# Shaping a nanobody against a DUF1652 domain

An aspartate projects from a helix of the target, a DUF1652 domain-containing protein from Pseudomonadaceae. Together with a nearby glutamate, several nonpolar side chains and the edge of a β-strand, it forms the site for a 119-residue nanobody. All structures and outcomes here are computed from predicted interfaces rather than measured.

Target sequence: MLSTLELRHIIESAFLPLECTCKAVAEDCLSITIMNNGKTQLHVANVNPSVLIDSNSINRLIADIKSELSLTETRGAQVINRNH

Starting nanobody: QVQLVESGGGLVQAGGSLRLSCAASGSTLLIYESGWYRQAPGKQRELVATIKNPGITDYADSVKGRFTISRDNAKNTVYLQMNSLKPEDTAVYYCRHERNINGEDDEYWGQGTQVTVSS

Modelled complex:
């Protein structure tokens, strides 16, 4: 059984070197905040930990958050976007 | 980015049952609330049922005991089981998903599926 602490640690470690804080909210959900140099880059509310039961589901969550983080960076970035 | 497709609507006699499906074309792991809404001709769209993380459900009084909302996370699909259907349930049914990213509520809607209950 994966504990809440183990799950939060896995999630928090996935975004290094960015700071990631994963907190329990309402004891049944997670709040995930990703920061860069003290500024919030992404905040995701009310993630359901009960569906994060294996490495596949956890990796999918991490990938979804990384995709959203990339979109946030694109929206705030320089408009010169011709390269991949 | 989530695209929603409803299915399962159709024509049914009063007292019958239908199961609506709302399939998402992306991961729903960031979605905290899903729901079904309906709109009959000439009427305002109304809430039918919601399911919020981690699994809290709520229903309009007019459907309590007859309708059940559920979700299958493996299939990224939300369902509405409709039993004991009445002509008053005739409407276009819409699926909605909601997420909260950076303090902003983002909502996604399906195109709707027609449910018609004949006498």
């Amino acid at each position: 059984m994966l504990s809440t602490l183990e799950l939060r640690h896995i999630i928090e470690s996935a975004f290094l070197p960015l700071e990631c804080t994963c907190k329990a909210v309402a004891e049944d959900c997670l709040s995930i905040t990703i920061m860069n140099n003290g500024k919030t880059q992404l905040h995701v509310a009310n993630v359901n930990p009960s569906v994060l039961i294996d490495s596949n589901s956890i990796n999918r969550l991490i990938a979804d958050i990384k995709s959203e983080l990339s979109l946030t960076e694109t929206r705030g970035a320089q408009v010169i976007n011709r390269n991949h | 980015q989530v695209q929603l497709v409803e299915s399962g609507g159709g024509l049914v006699q009063a007292g019958g049952s239908l199961r609506l499906s709302c399939a998402a074309s992306g991961s729903t792991l960031l979605i905290y609330e899903s729901g079904w809404y309906r709109q009959a001709p000439g009427k305002q769209r109304e809430l039918v049922a919601t399911i919020k993380n981690p699994g809290i459900t709520d229903y309009a009084d007019s459907v309590k005991g007859r309708f059940t909302i559920s979700r299958d996370n493996a299939k990224n699909t939300v369902y509405l089981q409709m039993n004991s259907l009445k002509p008053e349930d005739t409407a276009v049914y819409y699926c909605r998903h909601e997420r909260n990213i950076n303090g902003e509520d983002d909502e996604y809607w399906g195109q709707g599926t027609q449910v018609t209950v004949s006498s």

Numbering is sequential along each chain and follows no antibody scheme. At the start, the nanobody's CDR1 loop lies against the target's helix at R60, L61 and D64. CDR2 meets the target's N46 and N48, while CDR3 pairs with its strand at H43 and A45 and reaches its E68. Every mutation is in the nanobody, and each variant is made from and compared with the parent, the best design so far.

## The strand edge and the helix

What happens with N100R+G103Y, when N100 shares a backbone hydrogen bond with the target's A45 and G103 has no lasting contact? The variant is predicted to bind better and becomes the parent. R100 keeps the bond, which needs no particular side chain, and Y103 rests against the target's H43. The added ring contact is a plausible source of the gain, though neither mutation is tested alone.

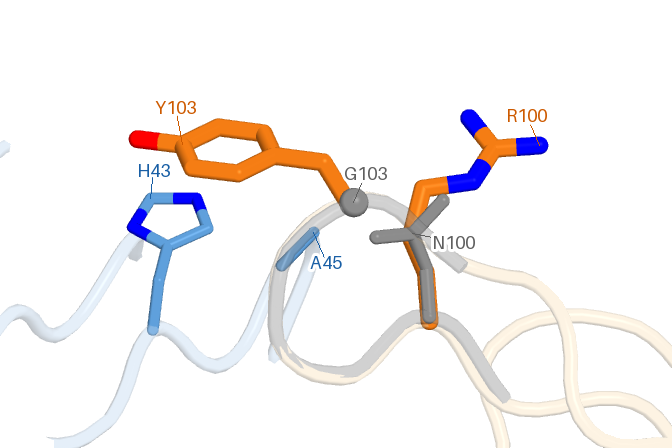
N100R+G103Y beside the target's H43 and A45, with old side chains gray, new ones orange and target residues blue, as in all the close-ups. Dashes in these pictures mark polar contacts in a single prediction; only those that persist from model to model count as bonds in the text.

How does L29S+R99K+E107P fare, given that L29 leans on the target's R60 and L61, R99 forms a salt bridge with its E68, and E107 has no steady partner? The modelled interface improves, and all three mutations carry forward. S29 hydrogen-bonds to the target's D64 through both backbone and side chain, K99 keeps the salt bridge, and P107 stays out of contact. The nanobody's L30 gains contacts with the target's I65 and E68, while its S27 loses contact with R60 and a hydrogen bond to D64. A hydroxyl suits a carboxylate and may help reseat CDR1, but the credit belongs to the set.

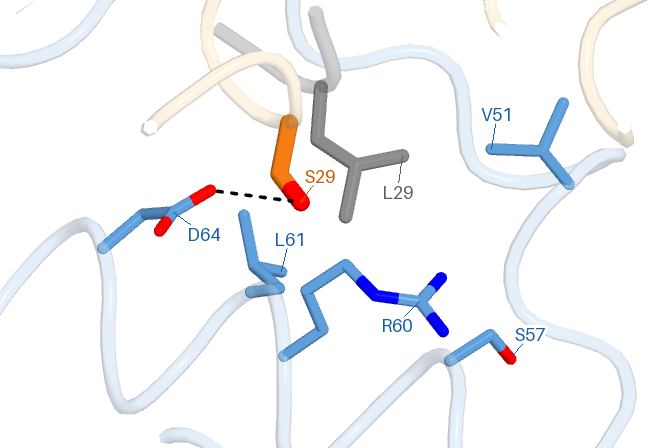
L29S near the target's R60, L61 and D64.

## Where CDR1 and CDR3 meet the target

L30 now nestles among the target's V44, D64, I65 and E68, and Y32 lies against its N46. What does L30I+Y32H do? The variant is far inferior by the score, and no reliable bound arrangement emerges. Isoleucine branches closer to the backbone than leucine, and histidine has a smaller, more polar ring than tyrosine, so either might spoil the fit.

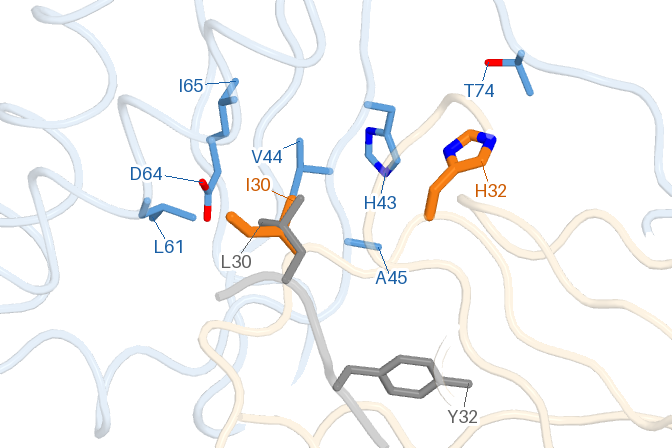
L30I+Y32H with the target's V44, L61, D64 and I65.

What about S29Y+I101L, which replaces the serine bonded to the target's D64 and an isoleucine touching its V44 and E68? Predicted binding is far worse, and the nanobody cannot be placed with confidence. Tyrosine probably cannot reproduce serine's short-range bond, while leucine reshapes a nonpolar contact. Their effects cannot be separated.

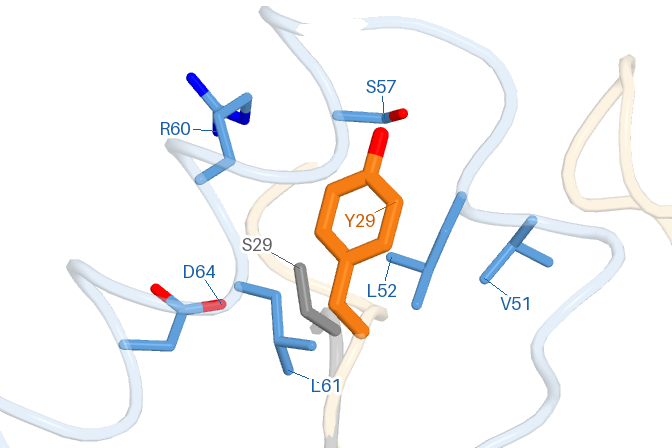
S29Y beside the target's R60, L61 and D64.

T28 only grazes the target's D64, R100 pairs with its A45, and I101 meets its V44 and E68. How does the interface respond to T28N+R100L+I101Y? It deteriorates sharply in the model, leaving no trustworthy contacts to inspect. A large ring at 101 might crowd the strand, although the other two mutations remain suspects.

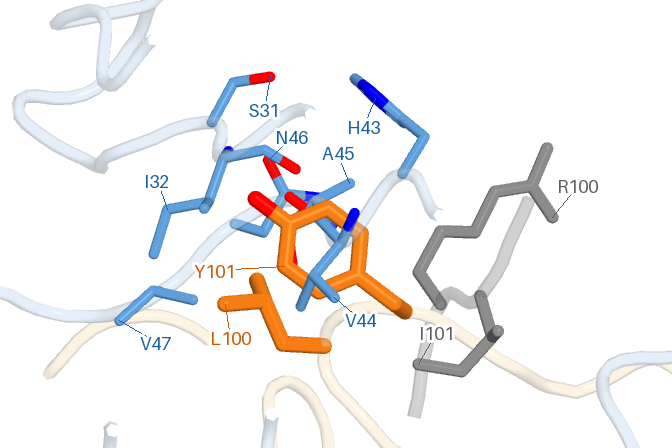
I101Y and R100L near the target's H43, V44, A45 and N46, with the variant laid onto the parent's pose.

What does Y32D do by itself to a position whose ring lies against the target's N46? The variant is predicted to bind far worse, with no dependable placement. Here one mutation is responsible. A short, charged side chain probably cannot replace the broad surface that tyrosine offers the asparagine.

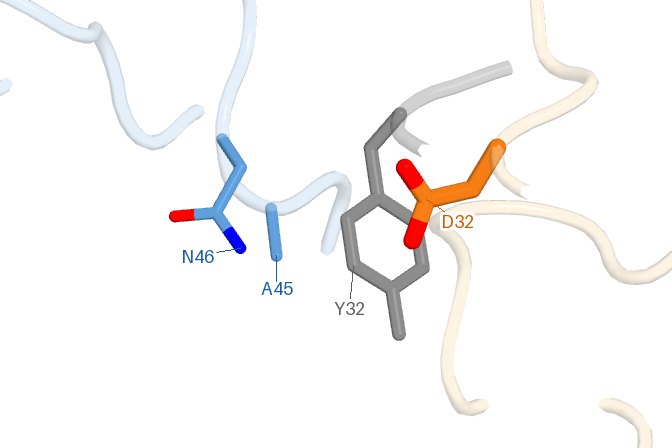
Y32D next to the target's A45 and N46.

E33 has no steady contact, K99 bridges to the target's E68, and R100 bonds to its A45. Where does E33L+K99R+R100N lead? The variant is inferior by the score, so the parent stays. The salt bridge and backbone bond survive, and L33 finds no partner. However, the nanobody's L30 loses the target's I65 and its I101 loses E68. Looser packing may explain the decline, apparently outweighing relief from the nanobody's D106 no longer sitting near the like-charged E68.

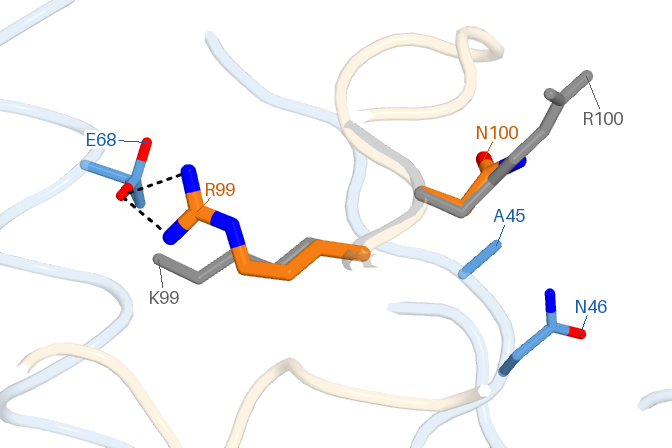
R100N and K99R with the target's A45, N46 and E68.

What follows from Y32S+K99F, which changes the residues facing the target's N46 and E68? The modelled interface deteriorates severely, and the position of the nanobody becomes uncertain. Serine lacks the ring and phenylalanine cannot form a salt bridge, so two interactions are likely lost together.

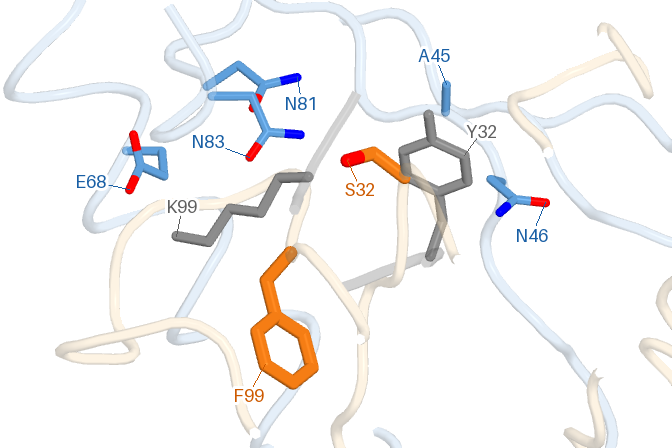
Y32S+K99F near the target's N46 and E68.

## CDR2, the margins and the contact loops

How does E33D+P54N turn out, with E33 lacking a partner and P54 resting on the target's E27 in this parent? It is predicted to bind better and becomes the new parent. D33 makes no steady contact and N54 just brushes the target's N48. The neighbouring N53 gains a backbone hydrogen bond to N48, while the nanobody's framework residue N73 loses the target's V51. Removing proline's constraint may let CDR2 settle, though D33 could also act indirectly.

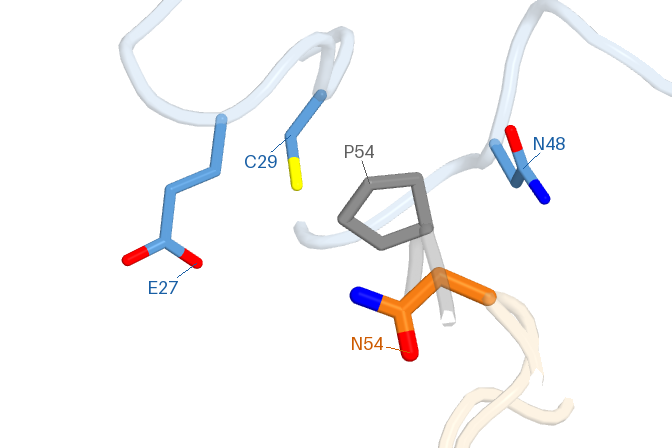
P54N beside the target's E27, C29 and N48.

S27 touches the target's D64, T28 skims it, and I101 contacts the target's V44 and E68. What is the effect of S27P+T28N+I101L? The result is far inferior by the score, with no credible bound model. Proline could distort the start of CDR1, but both other mutations have already appeared in poorly rated variants, so the cause is unresolved.

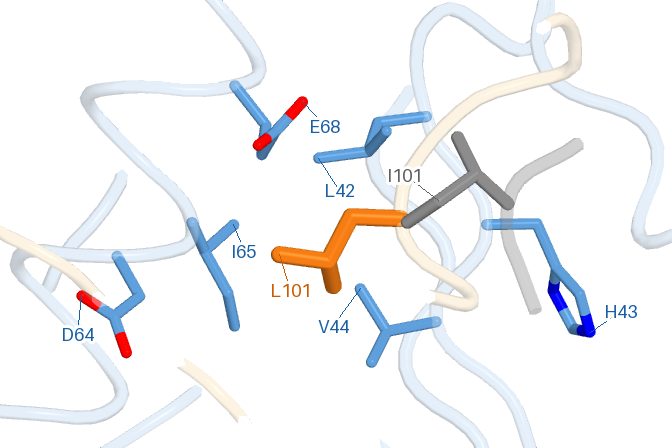
I101L among the target's V44, D64, I65 and E68.

Does D58N matter, at a CDR2 position with no steady target contact? Predicted binding is essentially unchanged, and the parent keeps D58. Asparagine makes no contact either, which suggests that this charge has little bearing on the interface.

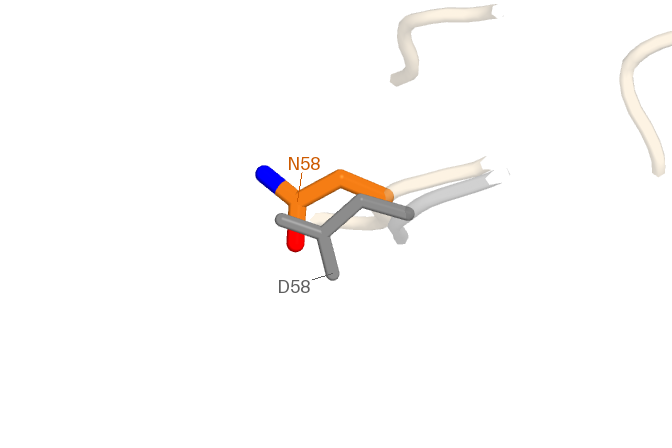
D58N, with no target residue close enough to be drawn.

What comes of S29Y+Y32G+K99R, which alters partners of the target's D64, N46 and E68 at once? The variant is predicted to bind much worse and has no convincing placement. Arginine at 99 has formed the salt bridge before, so suspicion falls more on losing the serine and stripping away the ring at 32.

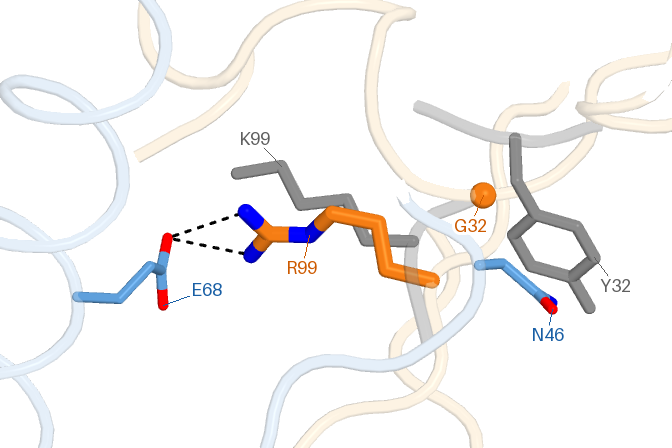
K99R and Y32G with the target's N46 and E68.

E98, at the base of CDR3, has no lasting contact with the target. What does E98T change? The modelled interface improves, and this variant takes over as parent. T98 makes no contact itself, but the nanobody's R100 now also lies against the target's N46. The benefit seems indirect, perhaps from repositioning CDR3 or removing a negative charge from a loop that faces an acidic helix.

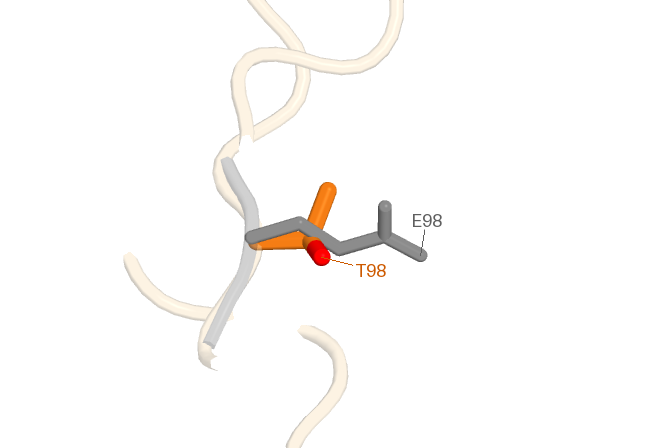
E98T, with no target residue near enough to appear.

## The contacts around the target's H43 and D64

N102 makes backbone and side-chain hydrogen bonds to the backbone of the target's H43, while Y103 both rests on that histidine and hydrogen-bonds to it. How does N102S+Y103E compare? It is far inferior by the score. S102 keeps both bonds, but E103 hardly reaches H43, and the nanobody's R100 loses the target's A45 and N46. Extra contacts from its S29 to the helix do not compensate. The tyrosine may help hold the strand pairing together, although the serine is not cleared of blame.

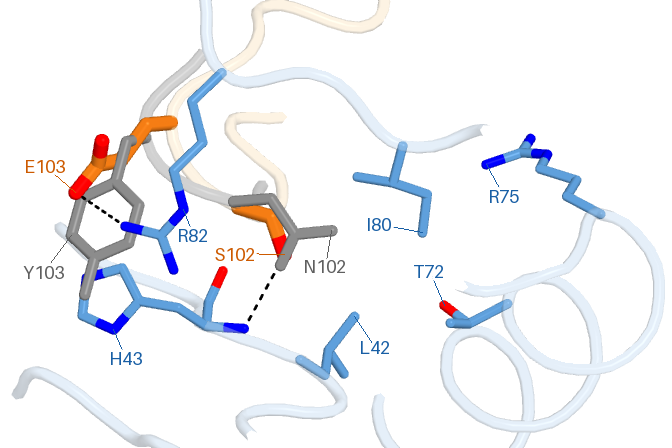
N102S+Y103E near the target's L42 and H43.

What happens when S29Y+L30I+Y103G replaces the serine at the target's D64, the leucine between its strand and helix, and the ring on its H43? Predicted binding falls steeply, and no arrangement can be trusted. The starting design holds its place with glycine at 103, which points tentatively toward the CDR1 mutations.

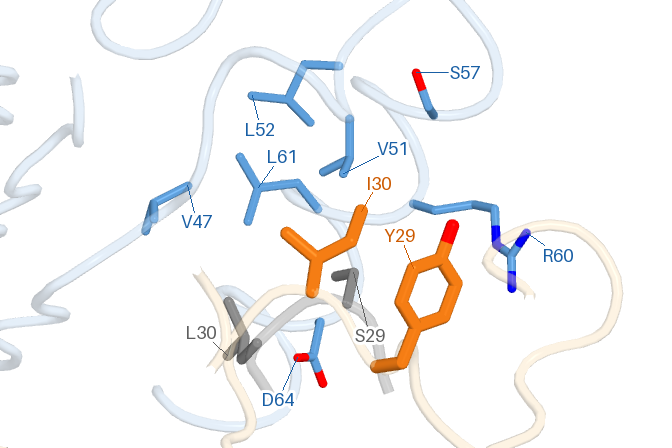
L30I and S29Y with the target's R60, L61 and D64.

S27 sits against the target's D64, and N102 bonds to the backbone of its H43. What does S27I+N102F bring? The modelled interface deteriorates greatly and yields no reliable contacts. Phenylalanine cannot make the side-chain bond that both asparagine and serine provide, and isoleucine puts a larger nonpolar group beside a carboxylate. Either could be costly.

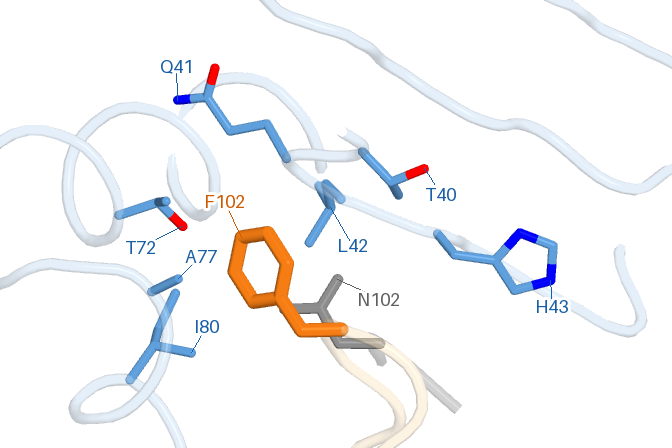
N102F beside the target's Q41, L42 and H43.

T28 lightly touches the target's D64, S29 bonds to it, and Y32 covers the target's N46. How do the chemically conservative mutations T28S+S29T+Y32F behave? The variant is predicted to bind far worse, with its placement in doubt. The parent's contacts offer no clear explanation, since 29 retains a hydroxyl and 32 a ring. Threonine's extra methyl or the missing tyrosine hydroxyl might matter.

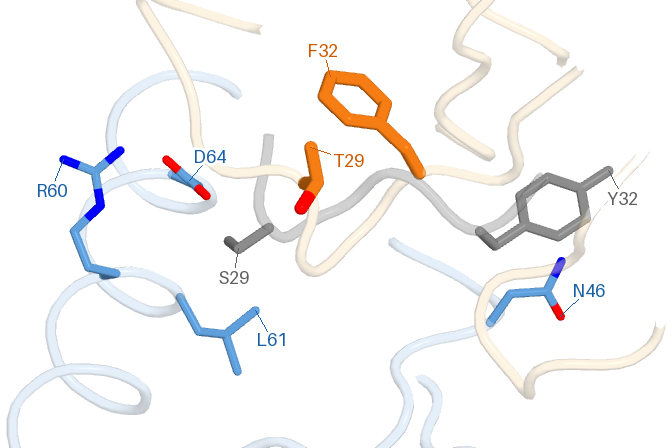
S29T and Y32F near the target's N46, L61 and D64.

What does S27Y do alone, where serine touches the target's D64? It is far inferior by the score, and no confident complex forms in the prediction. The ring may be too bulky for this stretch of CDR1 beside the helix, a reading consistent with the variants carrying proline or isoleucine here.

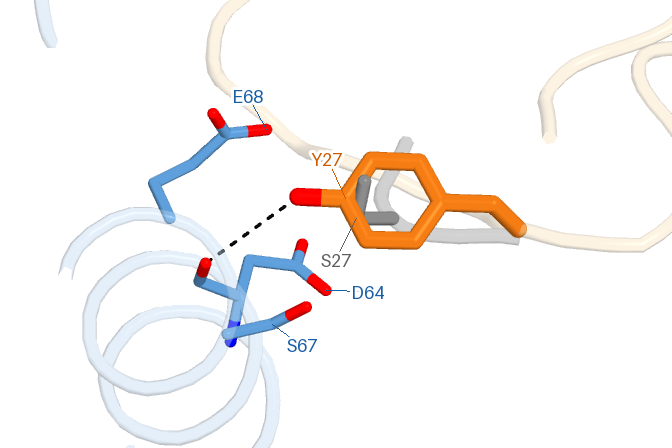
S27Y near the target's D64, S67 and E68.

## What this target wants

The best design overall is the E98T variant, which carries L29S+E33D+P54N+E98T+R99K+N100R+G103Y+E107P. It has a confidently modelled interface and is predicted to bind far better than the starting nanobody.

Final nanobody: QVQLVESGGGLVQAGGSLRLSCAASGSTSLIYDSGWYRQAPGKQRELVATIKNNGITDYADSVKGRFTISRDNAKNTVYLQMNSLKPEDTAVYYCRHTKRINYEDDPYWGQGTQVTVSS

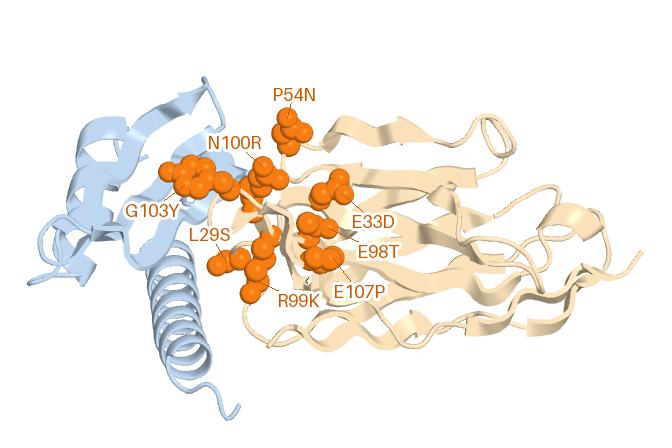
The whole final complex, with the target pale blue, the nanobody pale orange and the side chains that differ from the start as orange spheres.

Along the target's helix, the predictions favor small polar residues at nanobody positions 27 and 29, with S29 hydrogen-bonding to the target's D64. They favor a positive side chain at 99 for the target's E68, with lysine in the best design. The nanobody's L30 and I101 supply nonpolar contact between helix and strand. Every variant that replaces either fares badly, though always alongside other mutations.

Along the target's strand, the predictions favor backbone pairing from nanobody positions 100 and 102 to the target's A45 and H43, with a side chain at 102 that can add a hydrogen bond. Tyrosines at 32 and 103 lie against the target's N46 and H43, and the nanobody's N53 bonds to the target's N46 and N48. Away from direct contact, threonine is preferred to glutamate at 98.

The clearest things to avoid are a bulky ring at 27 and an aspartate in place of the ring at 32, each of which ruins the predicted interface on its own. Grouped mutations also argue against tyrosine at 29, losing the charge at 99, and assuming that a similar side chain is a safe substitute in CDR1.